# A nanobody against a bacterial sulfotransferase

The site on this bacterial sulfotransferase family protein poses a mixed chemical problem. Its mostly helical surface places aspartates beside aliphatic and aromatic side chains, so a binder must cover nonpolar groups while accommodating charges that are costly to strip of water. All structures and effects described here are computed, and none has been confirmed by experiment.

Target sequence: MSTAEPDREFLTIVTFGRSGSTALQAALNAHPHTIIRGENYNALRGLHAYVDAVAAAADRHNSGKPHHPWFGTARLDALAVLADQRRHVIAHLLRPKADTRWLGFKEVRYEIGHFADADVMTDYLLFINALLPGVRYVINVRDPQAAARSGWWREHPDAVTALERSVEHLREAAGTLADVLGPGRVALTEYEQWSADPSIGVSALKNIGFPVQEALIRESLSTHLEHGQNSERP

Starting nanobody: QVQLVESGGGLVRTGGSLRLSCAASGSDSPPSRWKWYRQAPGLQREWIATIYRYSPNSYASSVEGRFTGSRENEETVYLYLNNLEPEDTAVYYCEVIFYYSQRRYWGQGTQVTVSS

The two are predicted to dock like this:
Amino acid sequence: MSTAEPDREFLTIVTFGRSGSTALQAALNAHPHTIIRGENYNALRGLHAYVDAVAAAADRHNSGKPHHPWFGTARLDALAVLADQRRHVIAHLLRPKADTRWLGFKEVRYEIGHFADADVMTDYLLFINALLPGVRYVINVRDPQAAARSGWWREHPDAVTALERSVEHLREAAGTLADVLGPGRVALTEYEQWSADPSIGVSALKNIGFPVQEALIRESLSTHLEHGQNSERP
Amino acid sequence: QVQLVESGGGLVRTGGSLRLSCAASGSDSPPSRWKWYRQAPGLQREWIATIYRYSPNSYASSVEGRFTGSRENEETVYLYLNNLEPEDTAVYYCEVIFYYSQRRYWGQGTQVTVSS
């Protein structure tokens, strides 16, 4: 059983499919004491909805009468539910080792088909901060034209337009998160930049406090940006 | 059907204060975010405040320190307007965003007029 949050740091990669995110995940995982898990179909969205519903039910007028439509809901405790969710996510989704210092996951389901706009996306990301306090966001984008030529995007009608809007939403969310949580909590990374010049990625990770080692980044990227490594999907 | 009603506007002297309210009703899910905007005659609508569920509020620089938002409950938020000046004269609008449905709604606005 994992203990309640020792001095662990949290990190999540926020992006869309065909943006180089698996290479970025691998580069982070090349570091000691770091575990960045893979995609999980945005499983935390269900937890977000759950906590919101509990908080709202608790806000209804209470009654001790068993026939009342909201009987007993005044004793619902959204903060206790959130604390239980935190334990569950750490123990069963993220699954750290005893020496894990940086813990997190990558998710690509942030494009326009999953979130209607930047406000909805940012509300979810702020919930993730409430769930995993102090989480750092690596918000990663790629040129829409380049991403549209890759993977299943090639068959998607209006792929370029969808990706352009997704990039706009991710950039807006990054700005809002930086304003609300502080600029050291968010790295906005661009595939074309860090894939061509790993020092840009090193600087971005350093700015959010990740103990980045440039040699590990360069070695990992040279391996995972080689031909045929296009396994990312939305 | 969701309905959003702003209230609390009125006429006030320079240096005065007002409390605006925004109440959402008819929703099948709780709101996640509230925004306040204002629109002065002949100008574009200006964002002034955002009230988050899981984070401290944010404010436009033009009102920071003078305006304060708060959540009364899951269906109602307030905006406290302090140290009002004539340039704060505008129609004030509330926008509510529901995470689950991913829908947003606007109210009809409430007029604030600040006399010198």

Numbering runs sequentially along each chain, without an antibody scheme. Every substitution is in the nanobody, and each variant is compared with the baseline, the best design up to that point.

## K35R, Y52D, I97L and Y100S

Combining K35R, Y52D, I97L and Y100S has a strongly negative predicted effect. In the baseline, K35 and I97 meet target D119, Y100 touches target A49, and Y52 in CDR2 covers target L126 and V180. The variant yields no reliable pose. A carboxylate facing that nonpolar pair is a plausible liability, though the four effects cannot be separated.

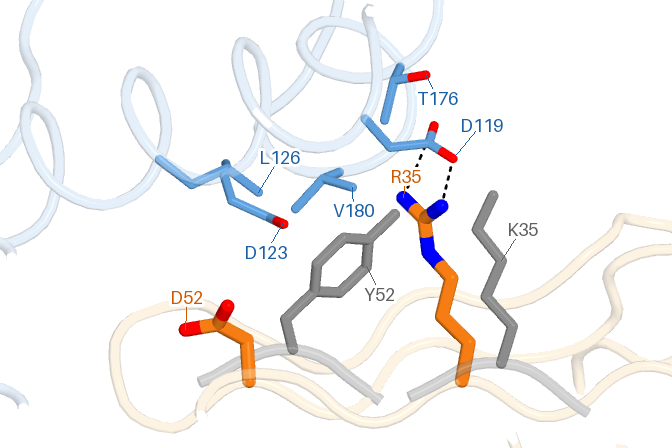
Y52D and K35R near target D119, L126 and V180, with old side chains gray, new ones orange and target residues blue. In every panel, a dashed line is a polar contact in that particular model; some don't hold up in repeat predictions, and the text doesn't count them.

## S29Y, R33Q, Y100H and R104K

For S29Y, R33Q, Y100H and R104K, the predicted effect is positive. In CDR1, Q33 gives up the arginine's salt bridges to target D119 and D123 but keeps a hydrogen bond to the D119 backbone. K104 in CDR3 preserves the bridges to target D117 and D119. Neither Y29 nor H100 makes a steady contact, and the contacts leave the gain unexplained. This variant becomes the baseline.

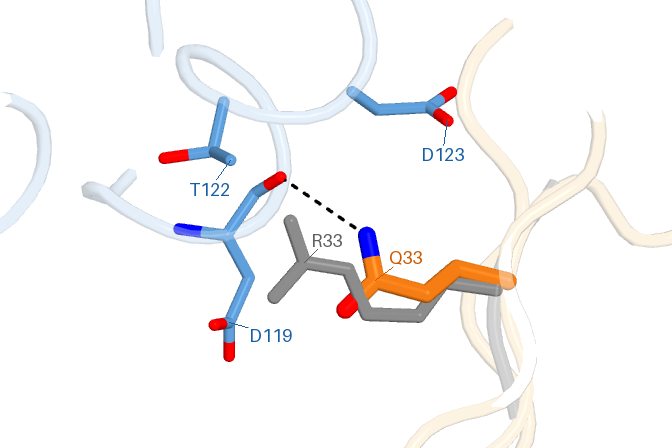
R33Q beside target D119, T122 and D123.

## R53Y, N57P, I97L and F98D

Together, R53Y, N57P, I97L and F98D give a negative predicted effect. Position 53 in CDR2 trades a salt bridge with target D52 for packing against target A55. L97 gains contact with target D119 and V120, while positions 57 and 98 stay off the interface. The lost charge pair is a likely cost.

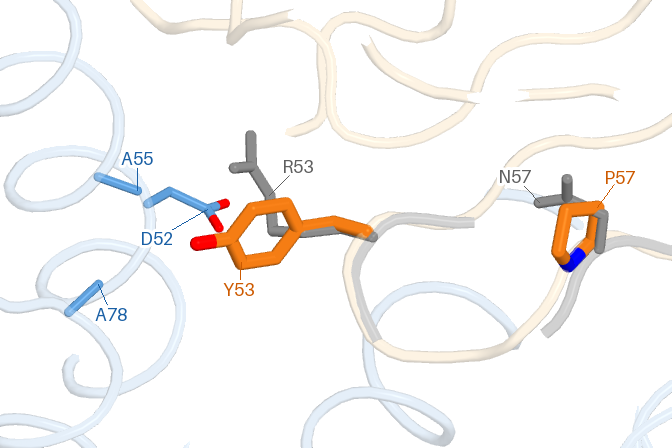
R53Y and N57P with target D52, A55 and A78.

## S55A

On its own, S55A has a positive predicted effect. Both serine and alanine at this CDR2 position rest against target L126, and the neighboring Y54 now reaches that leucine too. Removing a hydroxyl probably makes a better match to the hydrocarbon surface. The baseline takes up S55A.

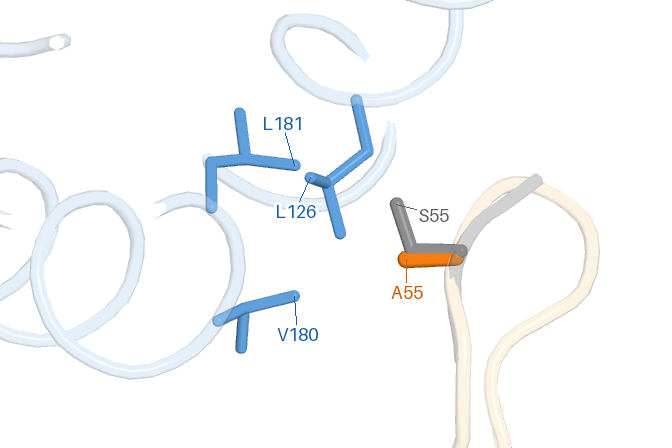
S55A beside target L126, V180 and L181.

## S32A, W34V, N57P and I97L

The predicted effect of S32A, W34V, N57P and I97L is positive. Position 32 in CDR1 loses its hydrogen bond to target D123 and now only grazes it. L97 in CDR3 lies against target D119 and V120, where isoleucine merely brushed V120. V34 and P57 make no steady contact, but Y29 gains target A53 and Q33 packs against target D119. Closer packing may outweigh the lost bond. All four substitutions are carried forward.

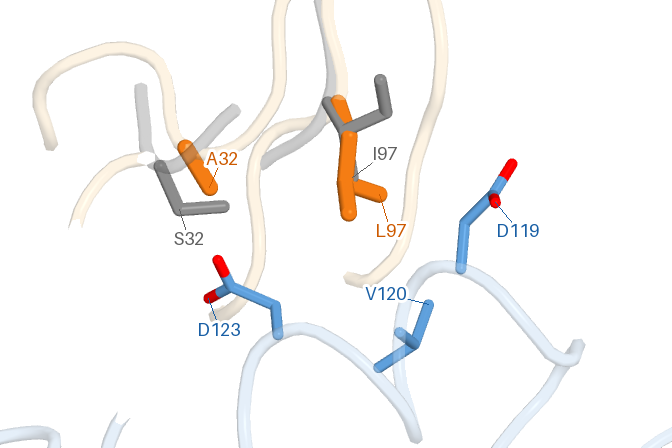
I97L and S32A with target D119, V120 and D123.

## R53K, L97I, H100Y and K104S

With R53K, L97I, H100Y and K104S, the predicted effect is strongly negative. K53 keeps the bridge to target D52, but S104 abandons target D117 and D119, and I97 undoes the leucine's packing. H100, which in this baseline hydrogen-bonds to target D52, gives way to a tyrosine that bonds to the target A49 backbone instead. Several losses around the aspartates probably add up.

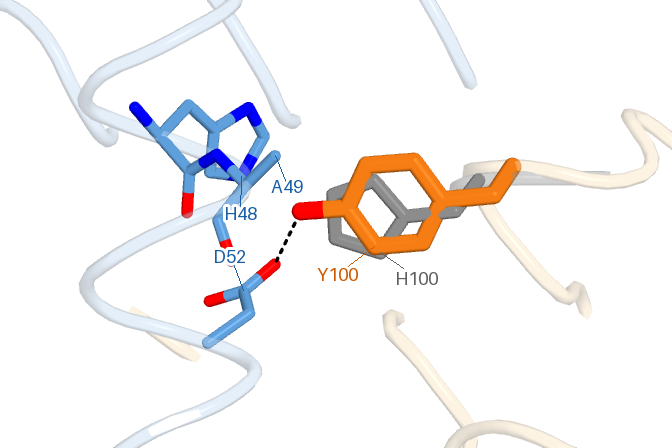
H100Y beside target H48, A49 and D52.

## Y29T and R53S

Pairing Y29T with R53S produces a negative predicted effect. T29 loses the ring's contact with target A53. S53, short and uncharged, cannot form the salt bridge to target D52 and only skims target D123. Either loss could account for the result.

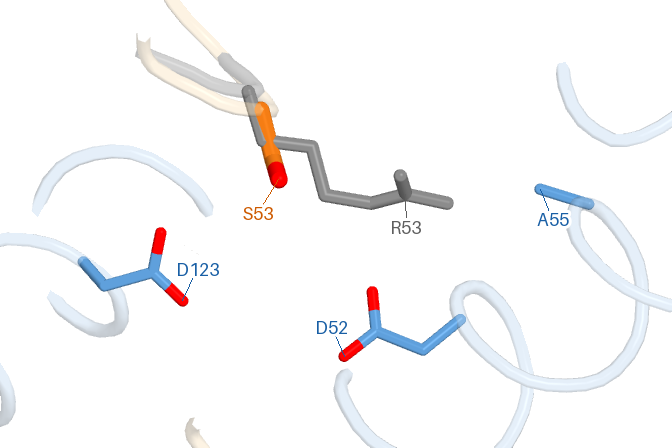
R53S with target D52, A55 and D123.

## A32V

A32V alone is negative in its predicted effect. Valine makes fuller contact with target D123, but in CDR3, Y99 loses that same residue and H100 loses its hydrogen bond to target D52. The branched side chain seems to crowd its surroundings, so a contact gained locally costs others nearby.

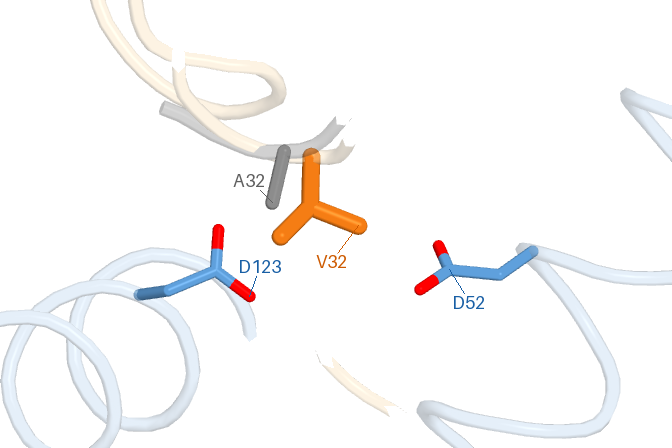
A32V with target D52 and D123.

## R53K and Q102E

For R53K with Q102E, the predicted effect is negative. K53 still pairs with target D52. E102 in CDR3 gains a salt bridge to target R45 but keeps only one of glutamine's backbone bonds, to target A116, losing the one to H114. Q33 also loses its bond to the target D119 backbone. Glutamate cannot donate hydrogen bonds as an amide does, which may matter more than the new charge pair, though the lysine could also contribute.

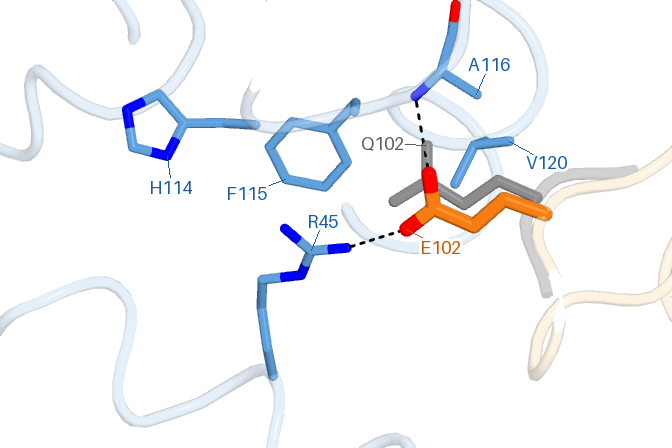
Q102E with target R45, H114, F115, A116 and V120.

## Y54L

The single substitution Y54L carries a negative predicted effect. Leucine retains the nonpolar contacts with target L126, F127 and A130, but loses target H48 and the hydrogen bond to target D52. Framework residue E74 also lets go of target A55 and its backbone bond with target D59. Tyrosine appears to suit this spot because its ring covers hydrocarbon while its hydroxyl reaches a carboxylate.

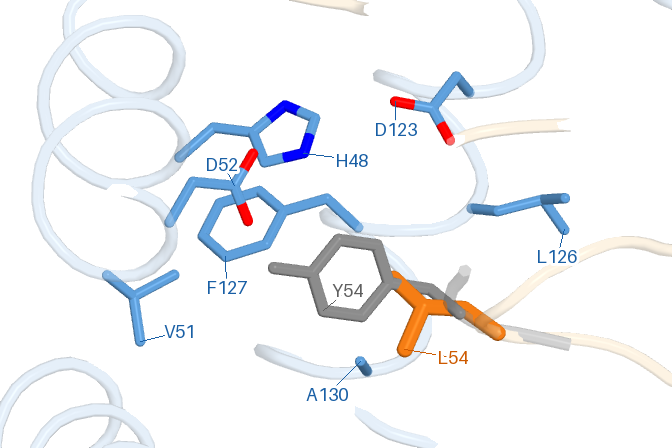
Y54L among target H48, D52, L126, F127 and A130.

## Q33E and H100E

Introducing Q33E and H100E gives a negative predicted effect. E33 loses the bond to the target D119 backbone and places like charges close together. E100 has no steady contact, whereas histidine touched target A49 and bonded to D52. Repulsion from the aspartates is a reasonable explanation at both positions.

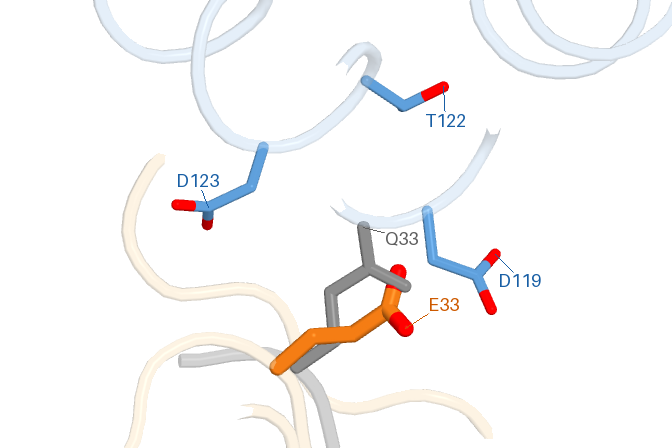
Q33E beside target D119, T122 and D123.

## Y52N and Y54R

The predicted effect of Y52N with Y54R is strongly negative. The two baseline tyrosines cover target L126, F127, A130 and V180 between them, and without them no dependable pose emerges. A small amide and a charged side chain are probably poor covers for this nonpolar patch.

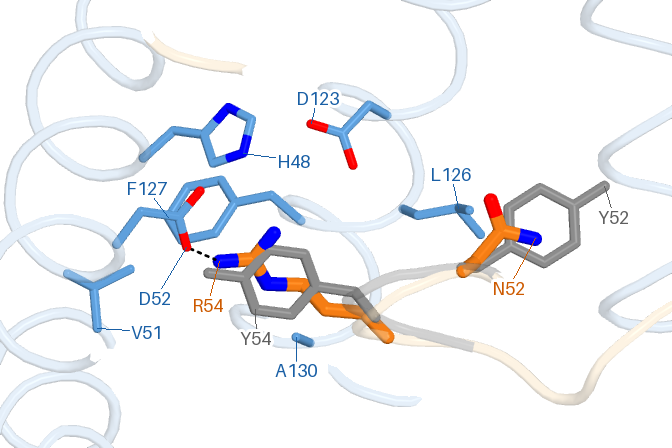
Y54R and Y52N with target D52, L126, F127 and A130.

## Y29W and Y99H

Y29W and Y99H together have a positive predicted effect. The larger ring of W29 extends the CDR1 contact from target A53 to A49 and D52. H99 retains the packing against target H48, V120, D123 and Y124, while exchanging a hydrogen bond to target R45 for one to D123. Broader coverage and the new bond may both help. The pair enters the baseline.

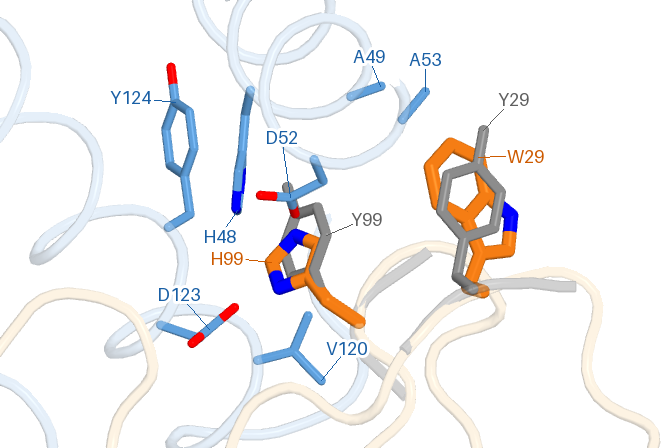
Y99H and Y29W with target H48, A49, D52, A53, V120, D123 and Y124.

## A32E, Y52I, Y54F and L97G

Combining A32E, Y52I, Y54F and L97G gives a strongly negative predicted effect. No pose is reliable, so any explanation rests on the baseline. Glutamate would sit beside target D123, isoleucine would replace the ring over target L126 and V180, phenylalanine lacks the hydroxyl for target D52, and glycine offers no side chain to target D119 and V120.

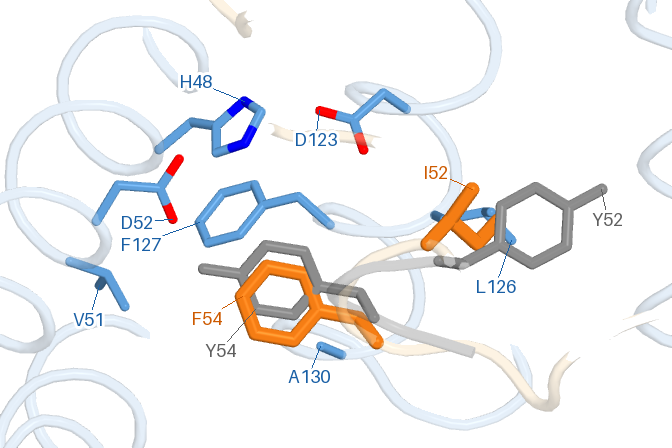
Y54F and Y52I, with the variant laid onto the earlier design's pose, near target D52, L126, F127 and A130.

## W29Y, R53F, F98D and H99Y

For W29Y, R53F, F98D and H99Y, the predicted effect is strongly negative. Y29 loses target A49, and Y99 bonds to target R45 in place of D123. F53 touches target A55 but forfeits the bridge to target D52, while D98 makes no steady contact. Reversing the two ring changes and removing a charge pair probably compound each other.

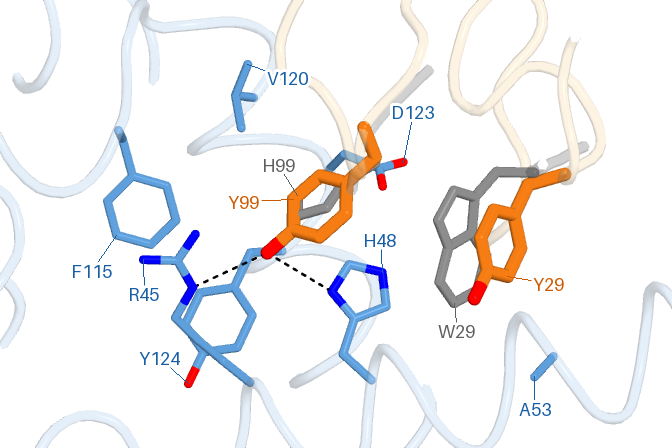
H99Y and W29Y with target R45, H48, A53, V120, D123 and Y124.

## The resulting design

The best design is the baseline formed by adding Y29W and Y99H. Its modelled interface is confident, and it ranks far above the starting nanobody.

Final sequence: QVQLVESGGGLVRTGGSLRLSCAASGSDWPPAQVKWYRQAPGLQREWIATIYRYAPPSYASSVEGRFTGSRENEETVYLYLNNLEPEDTAVYYCEVLFHHSQRKYWGQGTQVTVSS

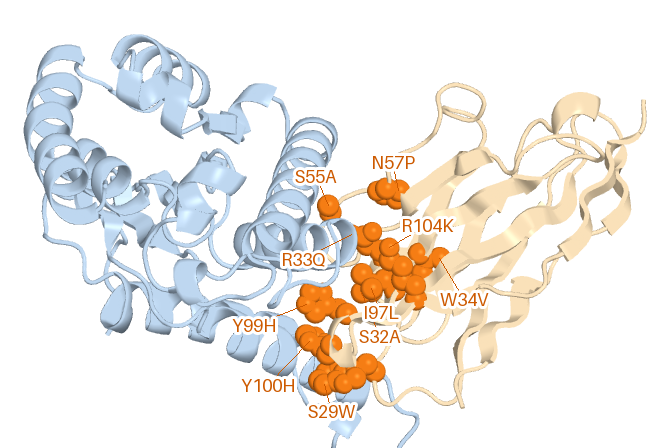
The final complex, with the target pale blue, the binder pale orange and side chains that differ from the start as orange spheres.

## What the target asks of a binder

On the nonpolar patch formed by target L126, F127, A130 and V180, the predictions favor binder Y52 and Y54 with alanine at 55. Single substitutions support positions 54 and 55, along with a small residue at 32. The other preferences are inferred from combined changes.

Around target D52, the favored arrangement combines a salt bridge from binder R53, hydrogen bonds from Y54 and H100, and the broad ring of W29. Near target D117, D119, V120 and D123, it uses lysines at binder positions 35 and 104, leucine at 97 and histidine at 99, with glutamines at 33 and 102 bonding to the target backbone.

The predictions disfavor new carboxylates near the target's aspartates, added bulk at 32, loss of either CDR2 tyrosine at 52 or 54, and loss of the positive charge at 53 or 104. An extra salt bridge or closer contact does not guarantee a better predicted interface.